The binder covers a face of the target made of β-strands and their connecting loops, where a hydrophobic patch lies between a cluster of aspartates and a loop bearing a tyrosine. The target is an osmotic signal transduction related protein from Synechococcus, or possibly one domain of it, and the binder is a nanobody.

Target sequence: MMLTNDLITSENVSKDLLKAIYDAAFMETAWDDDGDLKINEDIGCSVFISDNQEKITFLRVFRFEEGVSRADRLEFVNRINDKYSFVRAMLTTYDTLAFDHDLFIKGGISKKNLVLATRFFLSIPLDAINDCGEELVA

Starting nanobody: EVQLVESGGGLVQPGGSLRLSCAASDYTFSTYIMGWYRQAPGKGREFVAAITSSGITYYADSVKGRFTISRDNSKNTVYLQMNSLRAEDTAVYYCAAFRKRHLRVPYWGQGTQVTVSS

Here is the predicted structure of the unmutated complex.
């Protein structure tokens, strides 16, 4: 059983708590212009807390190369989702490539689990792009 | 929850210009990604342009270089400047709003008609 001071819960989660956890793990963080938390390691990602505080979301967005058709973008996204787990790849409503992962925290998760999940998320997008169609992504 | 009202549509000749506006009713306008989408008769709704809360812009290939999206957070308004209009730009144009952590568009305006014909 995890000690309660090691748990992130819907009741204690905040951007400041998450930043402190990442700082203690020696990960580079920043605040963006909107005050949202970012990880600046590897390709980087944004870290969001859902409005009901039940989830933490990791998000990374890339541009496609100019001239790549919508059909090719959709096929590429499907190839990634077919080959990789843990992340969801999508073509956004403004034709960009997004990777996300929702980490459910309502029942409590360890601080170590947050760090490990974040690092695992960060390890996937470049491998997926390189494996499934590096020439499509800018 | 967010109310979006488009204006500025109309009839214009090929090569002409129009400026669309979209007024939003939400105090948190500055945190939203705002976008323009269009739907021609018999076709699906397609992406035109988007602008993030920080001002980064995205354009569909078909409009890049001709259309400019901008926002004025003090007026809760997003604009689409449409230049060098072509017949294929004829459509109903919809304003849209969504948050960056929710990449689906949850809020739509009612649309404004743009017609390009000689």

Numbering is sequential along each chain, without an antibody scheme. All structures and outcomes here are computed, from predictions assessed at the interface, and none is measured. Each candidate is built on the best design so far and compared with it.

The first candidate, Arg101Ile in CDR3, ranks about the same as the start. Arginine lies against target Phe48, hydrogen-bonds to the Ile49 backbone and forms a salt bridge with Asp51. Isoleucine keeps only the Phe48 contact, so the polar links appear dispensable. The starting design stays.

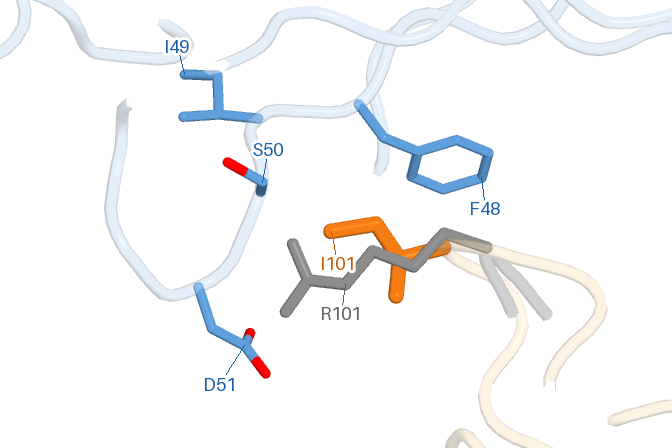
Arg101Ile near target Phe48, Ile49 and Asp51, with the old side chain gray, the new one orange and target residues blue. Dashes in these pictures mark polar contacts in a single prediction; only those that persist from model to model count as bonds in the text.

Arg101Thr with Leu103Lys is predicted to bind far worse, and no reliable pose emerges. Leu103, also in CDR3, had rested on target Leu59, Met90 and Thr92. A charge on this largely nonpolar patch is a plausible cause, although the replacements are not separated.

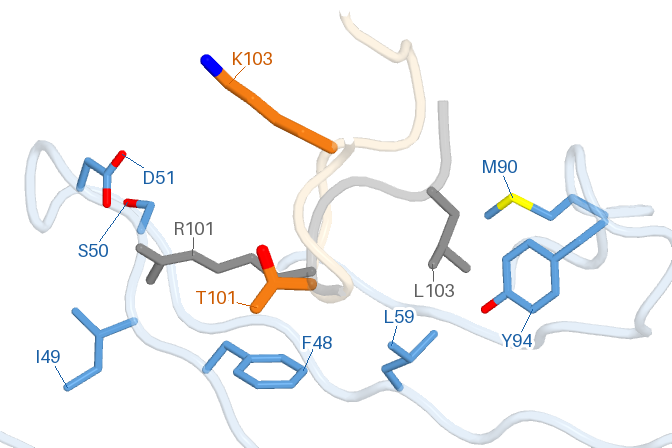
Arg101Thr and Leu103Lys overlaid on the earlier pose, with target Phe48, Asp51, Leu59 and Met90.

Combining Ser53Lys in CDR2 with Arg101Phe also ranks far worse, leaving the complex uncertain. Serine had hydrogen-bonded to target Asp34. Lysine complements that charge but is much longer, while phenylalanine puts a rigid ring at 101. Either could be responsible.

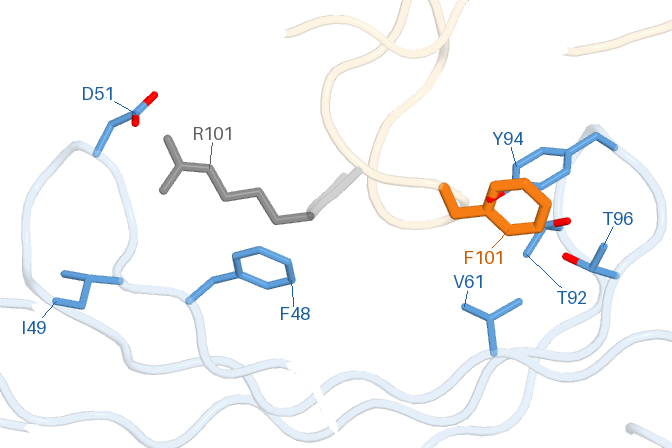
Arg101Phe overlaid on the earlier pose, with target Phe48, Ile49 and Asp51.

With Leu103Glu alone, predicted affinity decreases sharply and the binder has no dependable placement. Covering target Leu59 and Met90 with a carboxylate would probably strip it of water without supplying a partner.

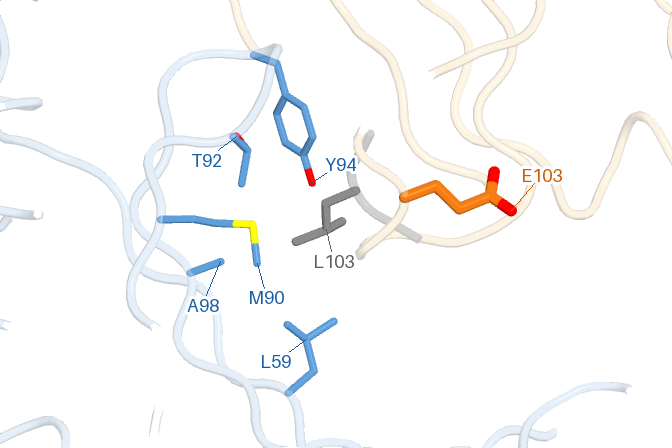
Leu103Glu overlaid on the earlier pose, with target Leu59, Met90 and Thr92.

Leu103Arg is strongly disfavored by the calculation, again without a credible pose. Since both charges fare badly, the patch seems to need leucine's nonpolar surface.

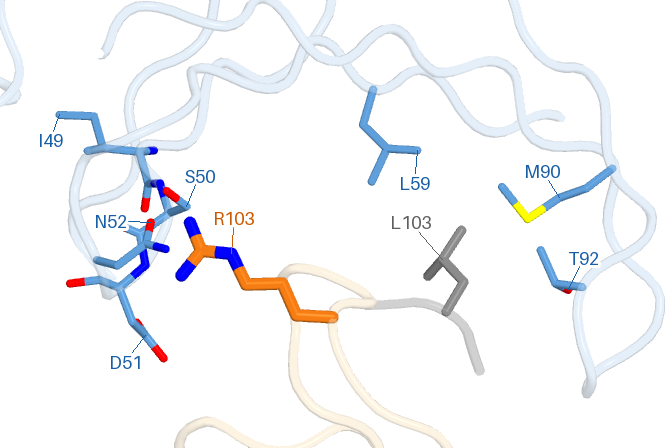
Leu103Arg overlaid on the earlier pose, with target Asp51, Leu59, Met90 and Thr92.

The next candidate pairs Arg101Ser with Val105Ile in CDR3 and ranks better. Serine retains the contact with target Phe48 but gives up arginine's polar links, and Ile105 lacks valine's steady contact with target Thr93. Binder Thr31 now meets target Asp34, and binder Arg104 reaches Met90, though close to the like-charged Arg88. Binder Leu103 leaves Thr92 and sits on Leu59 and Tyr94. The loop may be settling differently, but neither replacement can be credited alone. Both carry forward in the new best design so far.

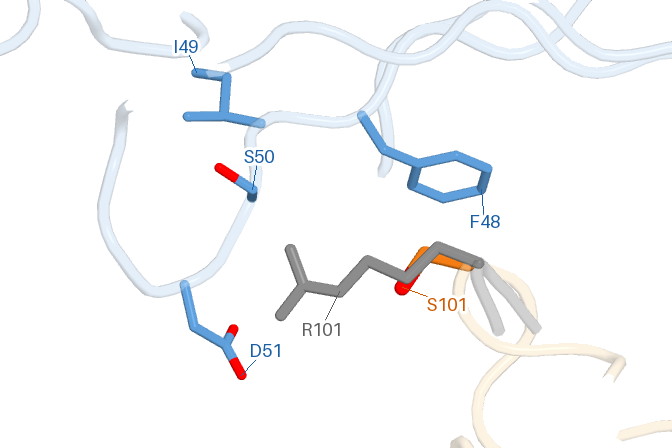
Arg101Ser with target Phe48, Ile49 and Asp51.

Ser101Met together with Leu103Thr is predicted to bind much worse, with no trustworthy pose. Threonine is shorter and more polar than the leucine that covered target Leu59 and Tyr94, though the longer methionine near Phe48 may also contribute.

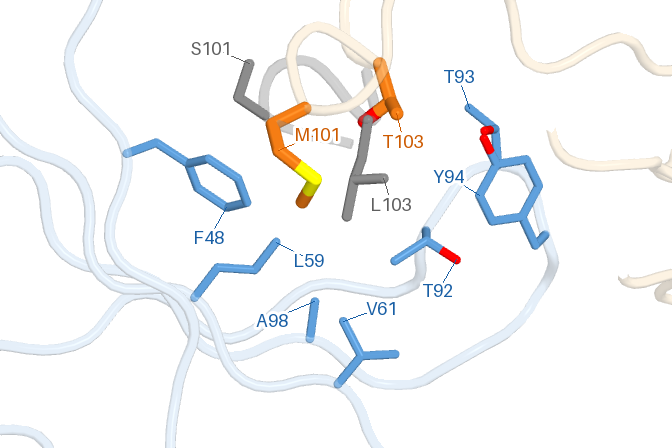
Ser101Met and Leu103Thr with target Phe48, Leu59 and Tyr94.

For Thr57Ser in CDR2 plus Phe98Pro in CDR3, predicted affinity decreases steeply and the pose is unresolved. Thr57 had bonded to target Arg63 through its backbone, which serine could also do. Proline removes the ring touching target Tyr94 and constrains the backbone, making it the likelier, but unproven, cause.

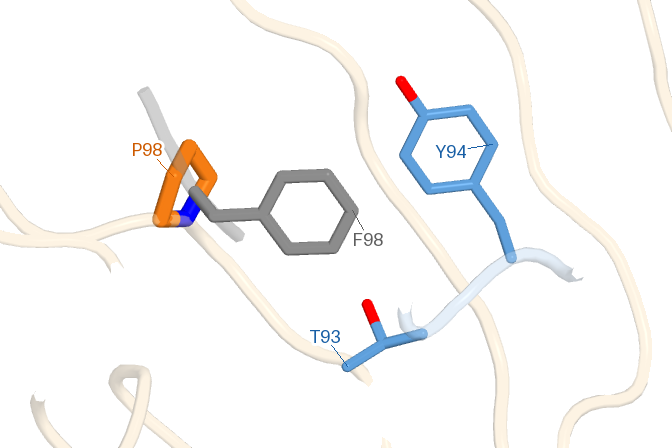
Phe98Pro overlaid on the earlier pose, with target Thr93 and Tyr94.

Leu103Val ranks worse. Where leucine pressed against target Leu59 and Tyr94, valine only grazes them, along with Thr92 and Thr93, and binder Lys100 loses its packing against target Asp34. Valine is nonpolar but a carbon shorter, so reach apparently matters too.

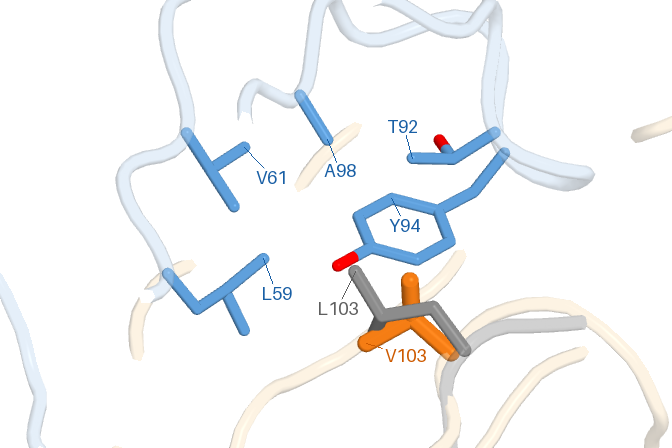
Leu103Val with target Leu59, Thr92 and Tyr94.

Ile56Asn in CDR2 leaves predicted affinity essentially unchanged. Both side chains merely brush target Arg63, which may explain the indifference to polarity. Isoleucine stays.

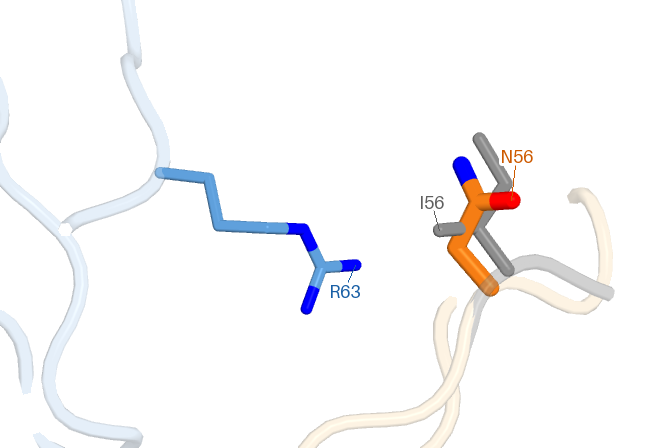
Ile56Asn beside target Arg63.

The calculation heavily disfavors Phe98Ser. Serine hardly reaches target Tyr94, which phenylalanine had covered. Binder Leu103 shifts from target Leu59 to Thr92 and gains a backbone hydrogen bond to Thr93, which binder Pro106 also meets, while binder Thr31 leaves target Asp34. The new contacts seem unable to make up for the lost hydrophobic packing.

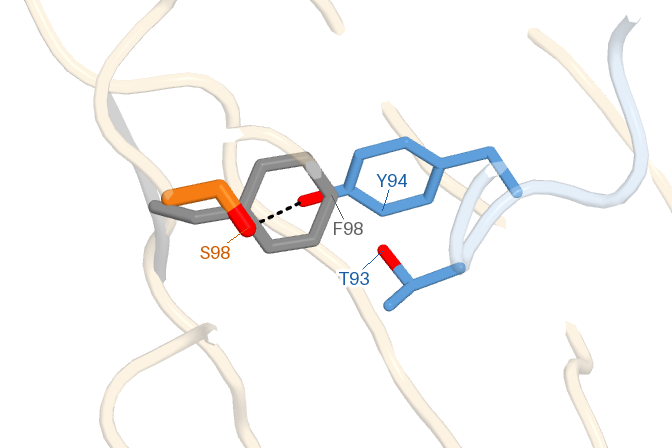
Phe98Ser with target Thr93 and Tyr94.

Phe98Ile is predicted to bind better and joins the best design so far. Isoleucine preserves the packing on target Tyr94, and binder Leu103 and Ile105 gain contacts with Thr92 and Thr93, respectively. Binder Lys100 and Arg104 lose their packing on target Asp34 and Met90. A compact hydrophobic side chain may let CDR3 sit closer to the threonines, and an aromatic ring appears unnecessary.

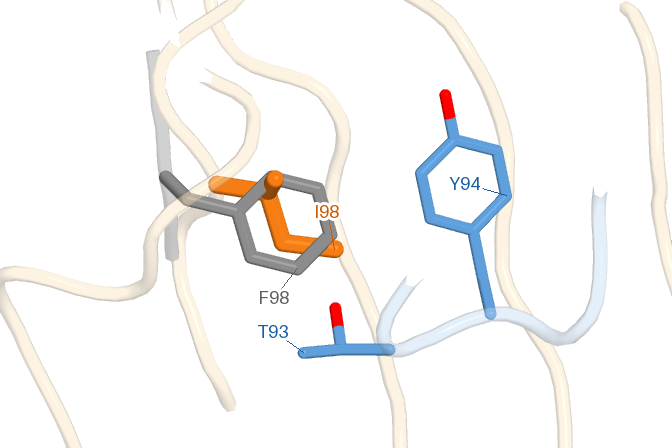
Phe98Ile with target Thr93 and Tyr94.

Tyr58Arg in CDR2 with Lys100Glu in CDR3 ranks far worse and yields no convincing complex. Tyrosine had lain across target Arg63, Tyr94 and Thr96, while lysine touched Phe48 and formed salt bridges with Asp32, Asp34 and Asp36. Each replacement would bring like charges together, so either could be damaging.

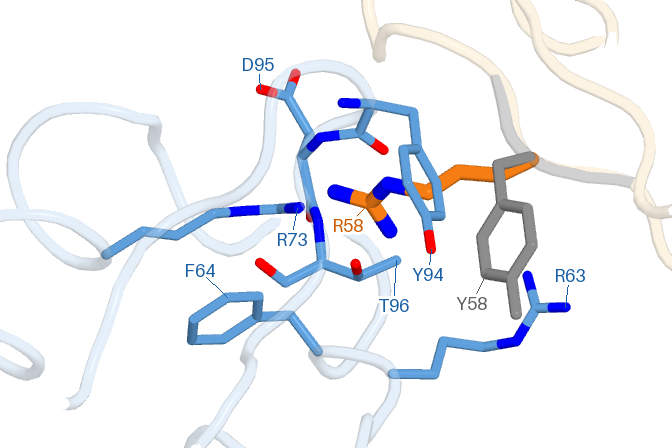
Tyr58Arg overlaid on the earlier pose, with target Arg63, Tyr94 and Thr96.

Lys100Arg is neither favored nor disfavored by the calculation. Arginine keeps the contact with target Phe48 and the bridges to Asp34 and Asp36, losing the Asp32 bridge but packing on Asp34. Either positive side chain seems to suit this acidic cluster, and lysine is retained.

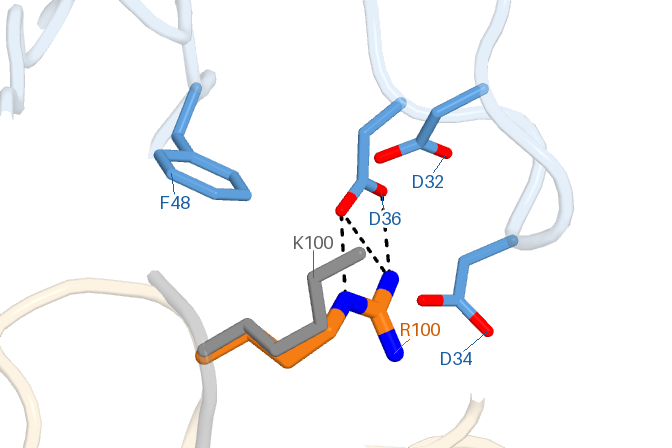
Lys100Arg with target Asp32, Asp34, Asp36 and Phe48.

When Tyr58Leu accompanies Lys100Arg, predicted affinity decreases greatly. Leucine keeps target Tyr94 but loses Arg63 and Thr96, and Arg100 bridges only to Asp36 while approaching the like-charged target Lys15. Binder Ile33 and Ala50 leave target Tyr94, and binder Phe47 leaves Asp95, although binder Ser54 gains contacts with Asp33 and Asp34. Because Lys100Arg alone is neutral, suspicion falls on losing the tyrosine.

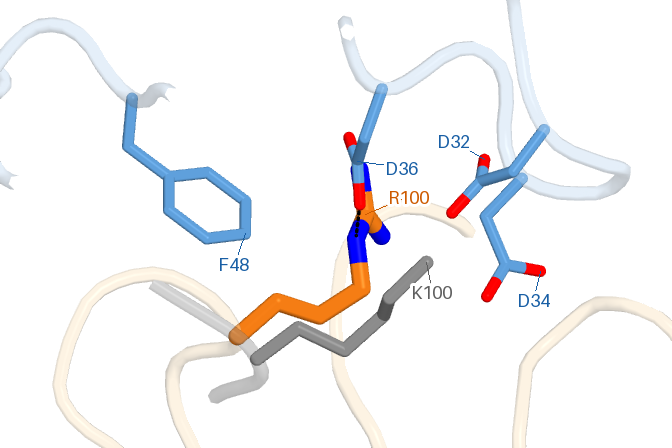
Lys100Arg with target Asp32, Asp34, Asp36 and Phe48.

Tyr58Lys by itself is predicted to bind far worse. Of tyrosine's three target partners, lysine keeps only Tyr94. Binder Ile33, Phe47 and Thr57 lose their links to target Tyr94, Asp95 and Arg63, respectively, despite new contacts from binder Ser54 to Asp34 and Ile98 to Thr93. The broad ring probably helps seat its neighbors, which neither leucine nor lysine manages.

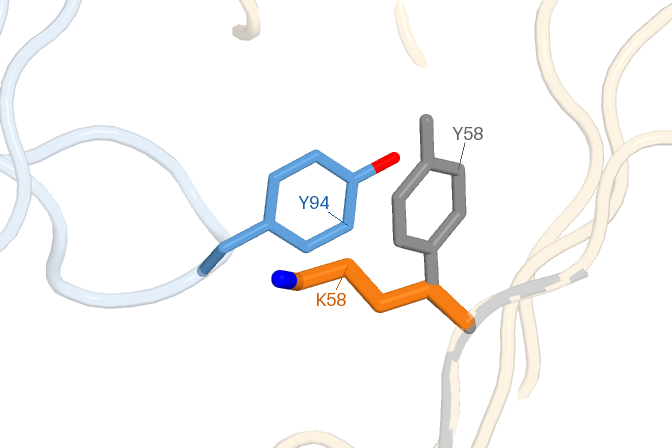
Tyr58Lys with target Tyr94, the old binder overlaid on the new pose.

His102Asp in CDR3 ranks better and is kept. Histidine had no stable target contact, and aspartate only skims target Met90, so the contacts do not explain the gain.

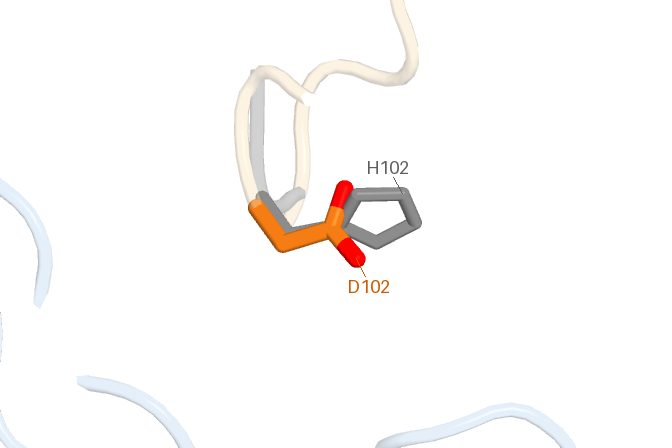
His102Asp, with no target residue close enough to be drawn.

The best design overall carries Phe98Ile, Arg101Ser, His102Asp and Val105Ile, all in CDR3. It ranks far better than the start, with a confidently predicted interface.

Final nanobody: EVQLVESGGGLVQPGGSLRLSCAASDYTFSTYIMGWYRQAPGKGREFVAAITSSGITYYADSVKGRFTISRDNSKNTVYLQMNSLRAEDTAVYYCAAIRKSDLRIPYWGQGTQVTVSS

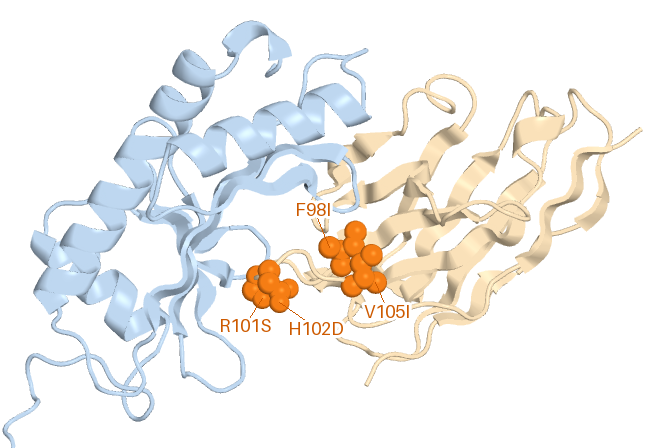
The final complex, with the target pale blue, the binder pale orange and side chains that differ from the start as orange spheres.

The predictions favor a binder that surrounds target Tyr94, using tyrosine at binder position 58 and a hydrophobic side chain at 98, where isoleucine does best of those tried. Binder Ile33, Phe47 and Ala50 complete that enclosure, and binder Tyr37 hydrogen-bonds to target Thr93, though these four are untested. Position 103 calls for leucine on target Leu59, Met90 and Thr92, and position 100 suits lysine or arginine facing the aspartates. Position 101 can do without its salt bridge, 56 tolerates asparagine, and aspartate is favored at 102. The calculations argue against charged or shorter side chains at 103, a small polar one at 98, and giving up the ring at 58.